# Fitting an antibody to a plasminogen kringle

The surface this antibody covers is mostly loops, with aromatic side chains on short strands among acidic and basic residues. It belongs to a kringle domain of plasminogen from the tammar wallaby, Notamacropus eugenii.

Target sequence: DCKSGNGRNYRGTLSKTKSGITCQKWSDLSPHVPNYAPSKYPDAGLEKNYCRNPDDDVKGPWCYTTNPDIRYEYCDVPEC

Starting antibody Fv: VH: QVQLQESGPGLVKPSQTLSLTCSFSGFSSSSLYSAFGWIRQPSGKGLEWLAYILSSVDGEYNPSLKSRLTISKDTSKNQVSLKITSVTAADTAVYFCARLRDGYFLYWGQGTLVTVSS VL: DIQMTQSTSSLSASVGDRVTITCRASQRIGIFLAWYQQKPGKAVKLLIYYASRLQSGVPSRFSGSGSGTDYTLTISSLQQEDFATYFCQQFYSKTLTFGQGTKLEIK

In silico complex, binder last:
């Protein structure tokens, strides 16, 4: 359950942000409307509410959060 | 009920560092989970987004300015701060802090004017 | 960076007019667009988010539309208090950009 590089290919099951906020499911539309959704990016591993990096962000895997005030946060995925 | 108040130096000399503070209240909870941003407006010009912070260390910066910007939070004081290094006359503007929700700015402060002049 | 263009910098209108303000994105940004109202001496006010959703407390004469690159803010019957500067802002990207603003003035 670790990443290499930016974690573009990370497929682990971490589902909380660095701040401890539970991730929103990628398929949910609430509290945040995703611009990265499984239906649009079927090969990006946008499974359940797991931390992912569909946009190859240099800061690593992230998720939409279940806190309606915070759209997304980065996850603390350890390096391999 | 929701209150945001910017505080800044008013006048800063060129090449110095501009430090701004935003004090916030009226939200339910710790500032750790609240998201905030900074926006500026030079006189007679439009709005320019500078930075936002989602946690004490994570956030994003305007790419054209990112080498000069540092955003931070102090959760014990309910404050968000912005530093801009190596200021010039082009940094003269009204500076706003605002509560970020979902990528848009829900509540804004009144703004504080900063003038960069020798 | 995603550029947001408000091609009209100033627009004159009379009370009661239907007014349309436009905003264009340099790429498709979907519904990830907000509109703001700014008056001198007042805090900036969010009007519209997600391109068409009206923020709580905003009069129903305001509406927004668009889902690609071209967006409009419409005021169906202009009131005296609506004379202000209006800005669009995209939030499709993690880095945010505003349009240049459109000032709505008394004709």

HC and LC mark the binder's heavy and light chains, each numbered sequentially. All structures and outcomes here are computed, so treat them as plausible predictions that no measurement has verified. Each round makes substitutions in the incumbent, the best design so far.

## Round 1: HC A35R + LC Y92N

HC A35 grazes target D69 and I70, while LC Y92 rests against target N35 and hydrogen-bonds to it through its backbone. Under this pair, predicted affinity holds steady, and the incumbent stays.

The arginine bonds to the backbone of target Y72 and the asparagine to target N35, but lost packing against target E73 and Y74 may offset these gains.

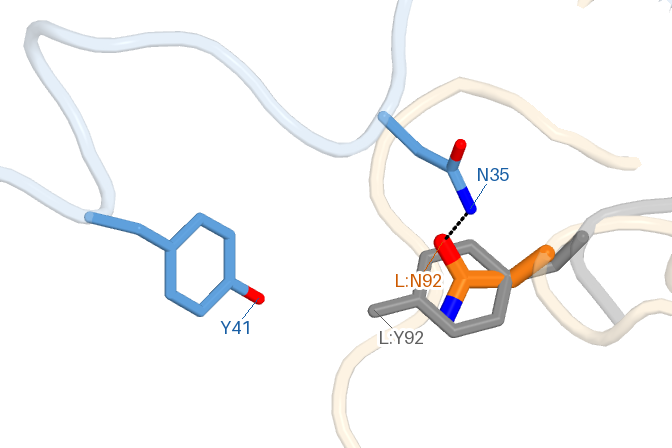
LC Y92N near target N35 and Y41, with the old side chain gray, the new orange and target residues blue. These views use one predicted model apiece and draw its polar contacts as dashes; the discussion ignores those that don't recur across predictions.

## Round 2: HC S34L + HC L54Y

HC S34 brushes target I70, and HC L54, in CDR-H2, lies against target Y72 and E73. With this variant, predicted affinity falls far below the incumbent's.

No reliable binding arrangement emerges. Two larger side chains may crowd the interface, though neither can be blamed alone.

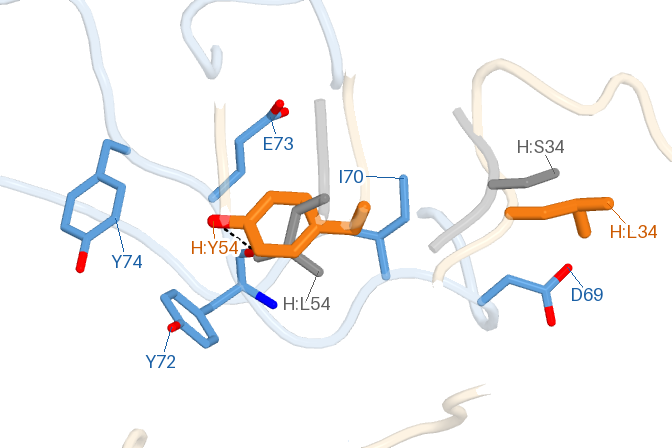
HC S34L + HC L54Y beside target D69, I70, Y72, E73 and Y74.

## Round 3: HC R101N

HC R101, in CDR-H3, forms a salt bridge with target D69. If this substitution goes ahead, the incumbent is expected to remain the better binder.

Asparagine still touches target D69 but cannot pair with its charge, and the neighboring bridge from HC D102 to target R71 also disappears. New hydrogen bonds elsewhere apparently fail to compensate.

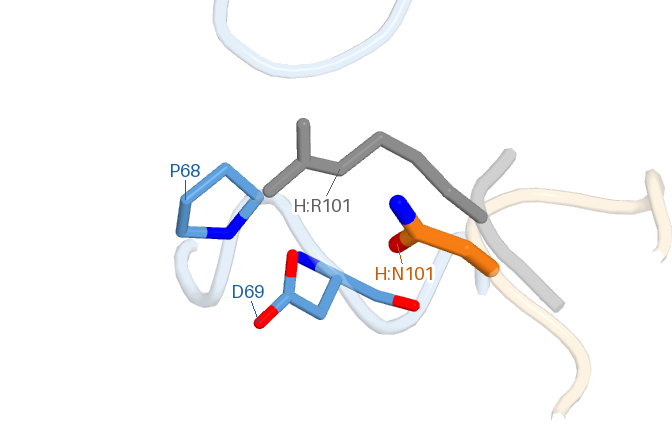
HC R101N with target P68 and D69.

## Round 4: LC K94Y

LC K94, in CDR-L3, forms salt bridges with target D55 and D57 while lying against target W62 and Y72. Under LC K94Y, predicted affinity drops steeply.

The complex cannot be modelled with confidence. Lysine probably suits this pocket because its hydrocarbon stem meets the rings while its positive tip reaches the acids. Tyrosine lacks that charge.

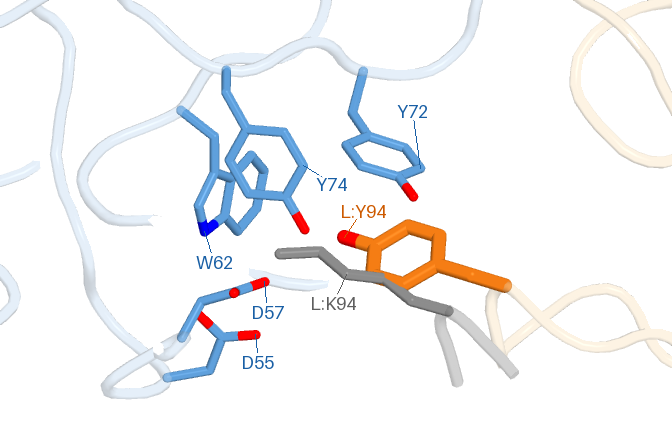
LC K94Y among target D55, D57, W62, Y72 and Y74.

## Round 5: HC Y52V + LC K94I

HC Y52 presses against target Y72 and hydrogen-bonds to it, and LC K94 occupies the acidic, aromatic pocket. This variant's computed affinity is far lower than the incumbent's.

Its placement is uncertain. Losing the lysine's charge is a plausible cause, but valine also removes a ring and a hydroxyl.

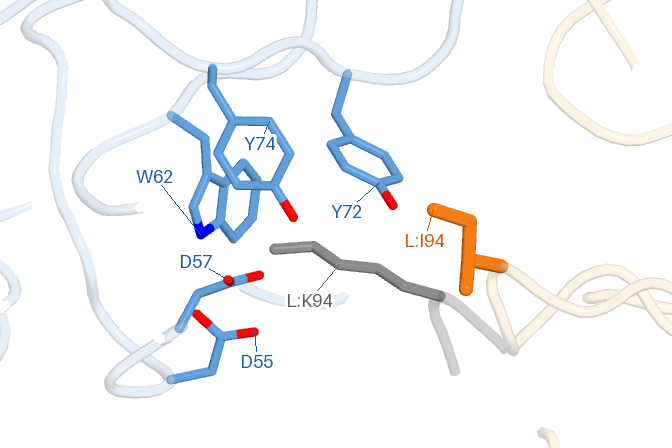
LC K94I among target D55, D57, W62, Y72 and Y74.

## Round 6: HC S34F + HC L54H + HC S55T

HC S34 skims target I70, HC L54 contacts target Y72 and E73, and HC S55 just reaches target S19 and E73. If these substitutions go ahead, the incumbent is predicted to be roughly matched, so it stays.

Phenylalanine meets target D69, histidine bonds to the backbone of target Y72, and threonine bonds to target E73. Lost packing against target I21, R71 and Y74 may cancel the benefit. Evidently HC 34 can accept bulk in some combinations.

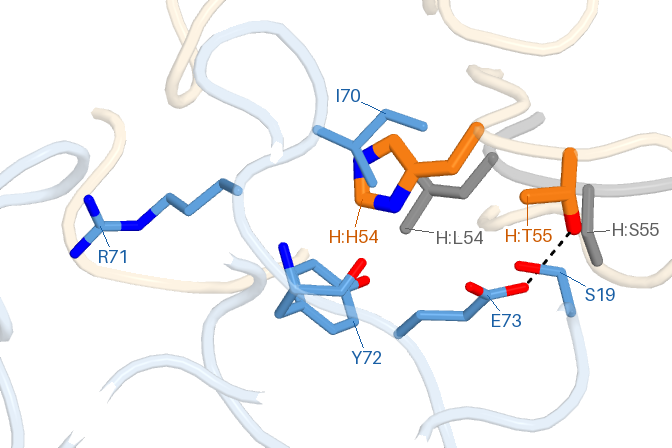
HC L54H + HC S55T near target S19, I70, R71, Y72 and E73.

## Round 7: HC D102Q + LC Y50W + LC K94Y

HC D102 hydrogen-bonds to target H32 and pairs with target R71. LC Y50 touches target V33 and bonds to R71, while LC K94 bridges target D55 and D57. Under these substitutions, modelled affinity goes down sharply.

No dependable structure results. LC K94Y was very costly alone and could explain this, leaving the other changes hard to judge.

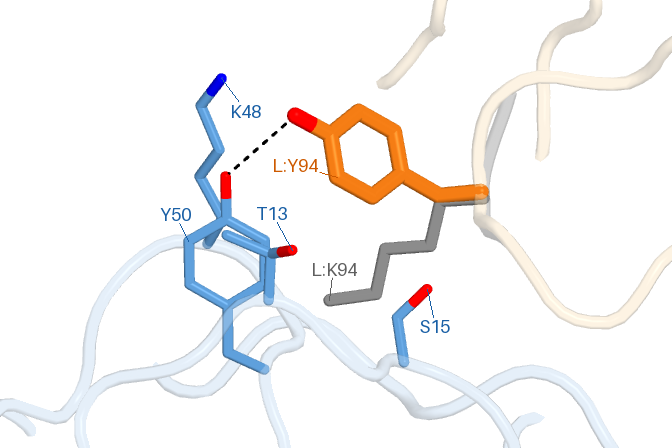
LC K94Y, with the old binder overlaid on the new pose, near target T13, S15, K48 and Y50.

## Round 8: HC G103N

HC G103, in CDR-H3, has no consistent contact with the target. With asparagine here, predicted affinity rises far above the incumbent's, and the substitution is carried forward.

The new side chain settles against target R71, and HC S55 gains a hydrogen bond to target S19. Asparagine probably fills unused space, and replacing flexible glycine may also steady the loop.

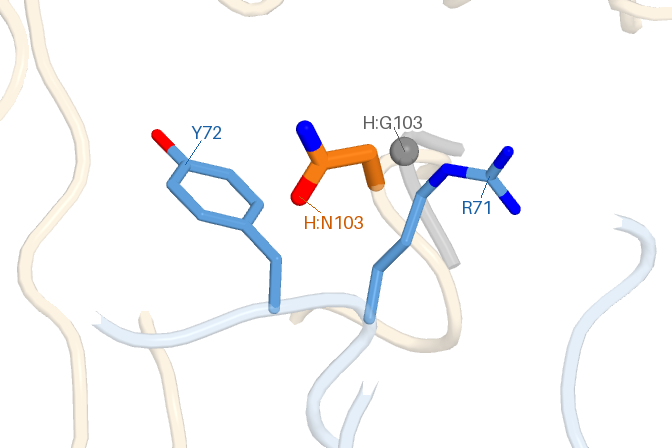
HC G103N beside target R71 and Y72.

## Round 9: HC G59A + LC F32L

The backbone of HC G59 bonds to target K59, and LC F32, in CDR-L1, covers target V33, N35 and R71. If both substitutions go ahead, the incumbent is predicted to be outperformed, so both are kept.

These contacts all survive, and LC I31 now reaches target V33. Leucine may let its loop sit closer, or alanine may stiffen CDR-H2; the pair shares the credit.

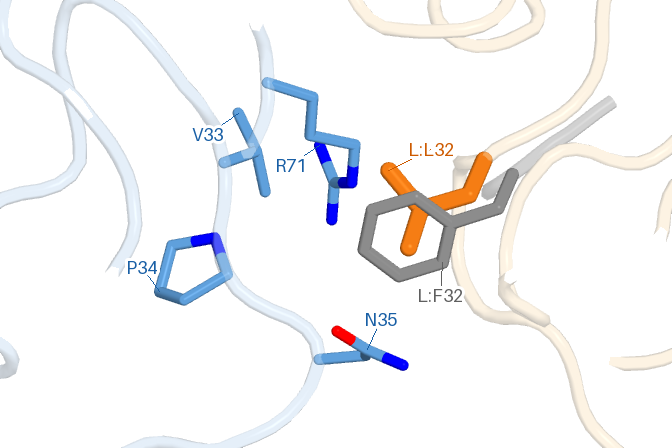
LC F32L against target V33, P34, N35 and R71.

## Round 10: LC L32E + LC K94R

LC L32 lies against target V33, N35 and R71, and LC K94 sits between the pocket's acids and rings. Under this pair, predicted affinity plunges.

Arginine retains lysine's contacts, and glutamate gains a salt bridge with target R71. However, LC 31 and 32 lose their packing on target V33, and HC E60 loses its bond to target Y74. Burying glutamate may be costly, or arginine's broader tip may fit poorly.

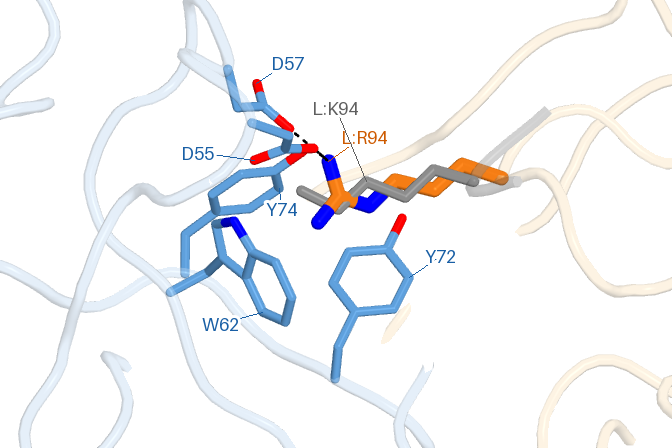
LC K94R among target D55, D57, W62, Y72 and Y74.

## Round 11: HC A35V

HC A35, in CDR-H1, only grazes target I70. The valine variant roughly matches the incumbent in predicted affinity and is set aside.

Valine makes fuller hydrophobic contact with target I70, but CDR-H2 loses backbone hydrogen bonds to target E73 and K59, perhaps an even trade.

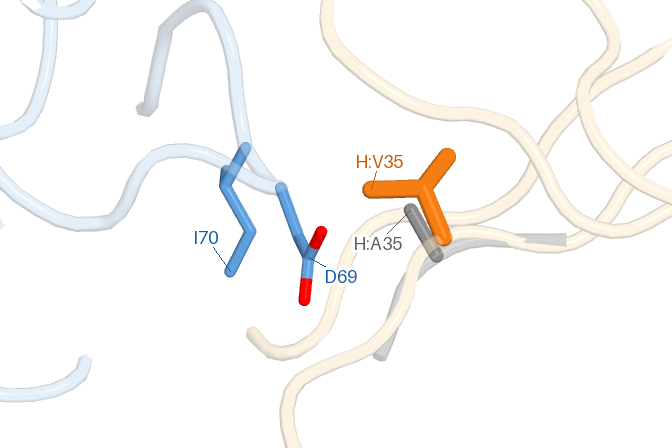
HC A35V near target D69 and I70.

## Round 12: HC S56T

HC S56 touches target E73 and bonds to it through its backbone. If threonine goes in, binding is expected to stay about level, and the incumbent remains.

Threonine leans on target K18 and S19 instead, while nearby backbone bonds to target E73 and K59 disappear. This loop seems able to exchange contacts at little cost.

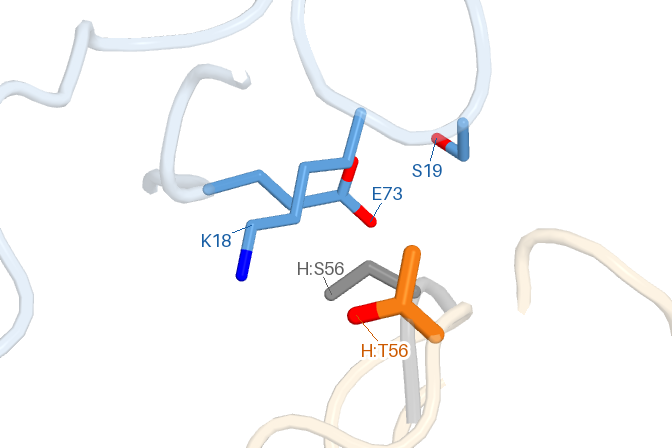
HC S56T with target K18, S19 and E73.

## Round 13: HC D102L + HC N103W + LC L32N

All three original residues contact target R71. HC D102 also bonds to target H32 and D69, and LC L32 touches target V33 and N35. Under these substitutions, computed affinity falls a long way.

Leucine meets target H32 and P68, tryptophan meets target R71 and Y72, and asparagine bonds to target N35. These contacts probably cannot replace the aspartate's polar bonds and the lost packing around target V33, though no single cause is isolated.

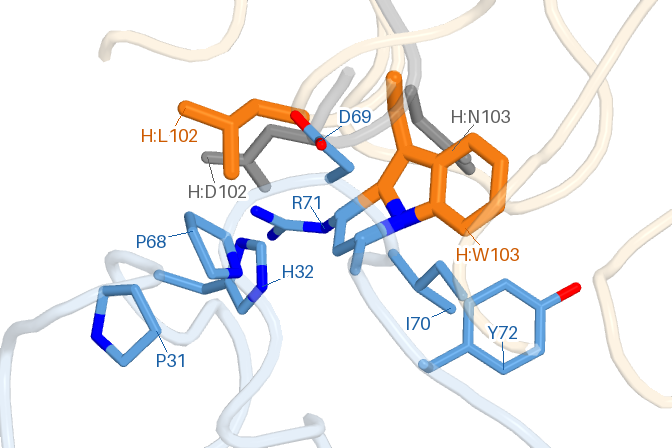
HC D102L + HC N103W near target H32, P68, D69, R71 and Y72.

## Round 14: HC S31T + HC S55P + LC T95S

HC S55 hydrogen-bonds to target E73, whereas HC S31 and LC T95 make no lasting target contact. This variant's predicted affinity is slightly higher, making it the new incumbent.

Proline rests against target I70, and HC S56 gains contact with target K18 and another bond to E73. The other two positions still make no steady contact, so proline is a plausible but unproven contributor.

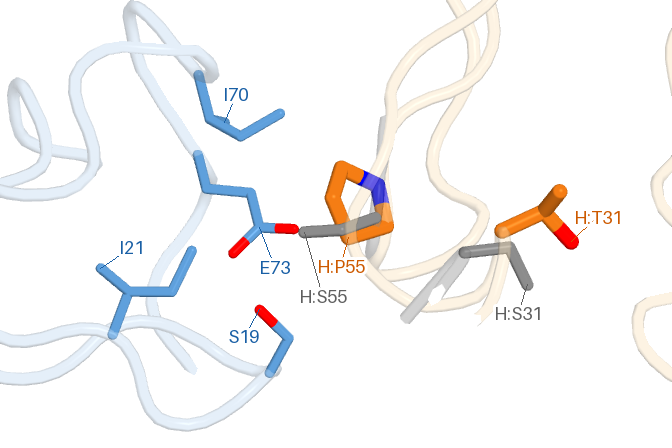
HC S31T + HC S55P with target S19, I21, I70 and E73.

## Round 15: HC D102S + LC F91E

HC D102 engages target H32, D69 and R71, while LC F91 only brushes R71. If both substitutions go ahead, predicted binding is about equal, so the incumbent stays.

Serine keeps the hydrogen bond to target H32 and the backbone bond to target D69 but loses the salt bridge. Glutamate scarcely reaches target R71. The bridge may be dispensable, or the new negative charge nearby may compensate.

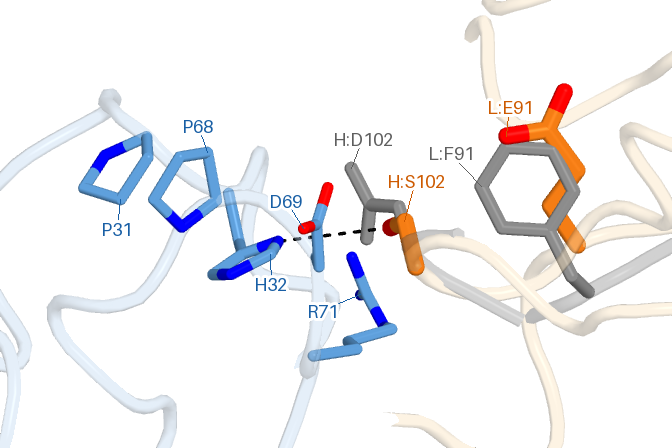
HC D102S + LC F91E near target P31, H32, P68, D69 and R71.

## What this kringle wants from a binder

The best design carries HC S31T + HC S55P + HC G59A + HC G103N + LC F32L + LC T95S. It is predicted to bind far better than the start, with a confidently modelled interface.

Final sequence: VH: QVQLQESGPGLVKPSQTLSLTCSFSGFSSSTLYSAFGWIRQPSGKGLEWLAYILPSVDAEYNPSLKSRLTISKDTSKNQVSLKITSVTAADTAVYFCARLRDNYFLYWGQGTLVTVSS VL: DIQMTQSTSSLSASVGDRVTITCRASQRIGILLAWYQQKPGKAVKLLIYYASRLQSGVPSRFSGSGSGTDYTLTISSLQQEDFATYFCQQFYSKSLTFGQGTKLEIK

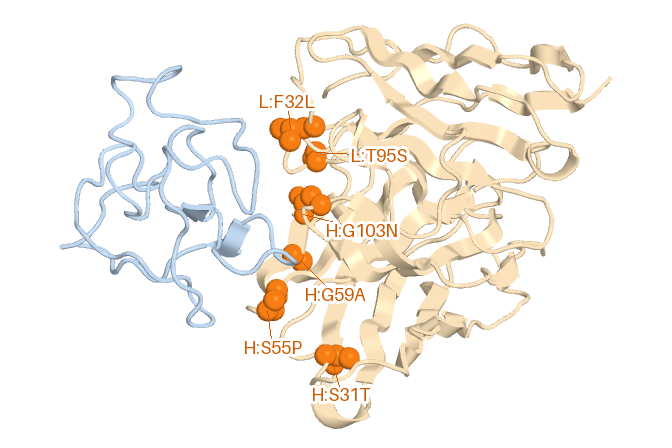
The whole final complex, with the target pale blue, the binder pale orange and side chains that differ from the start as orange spheres.

The predictions favor lysine at LC 94, reaching past target W62 and Y72 to D55 and D57. Every variant replacing it fares far worse, although only tyrosine is tested alone. They also favor a positive charge at HC 101, which joins HC R99 opposite target D69.

Around target R71 and V33, the preferred arrangement is asparagine at HC 103, the clearest single gain, with hydrophobic leucine at LC 32 and tyrosine at LC 50. Aspartate or, in one combination, serine at HC 102 supplies a hydrogen bond to target H32. In CDR-H2, aromatic HC Y52 meets target Y72, and the acids HC D58 and HC E60, never varied, pair with target K18 and K59.

The predictions argue against removing the positive charges at LC 94 and HC 101 and, less certainly, against polar residues at LC 32. Extra contacts from HC 35 bring no modelled advantage when others are lost in exchange.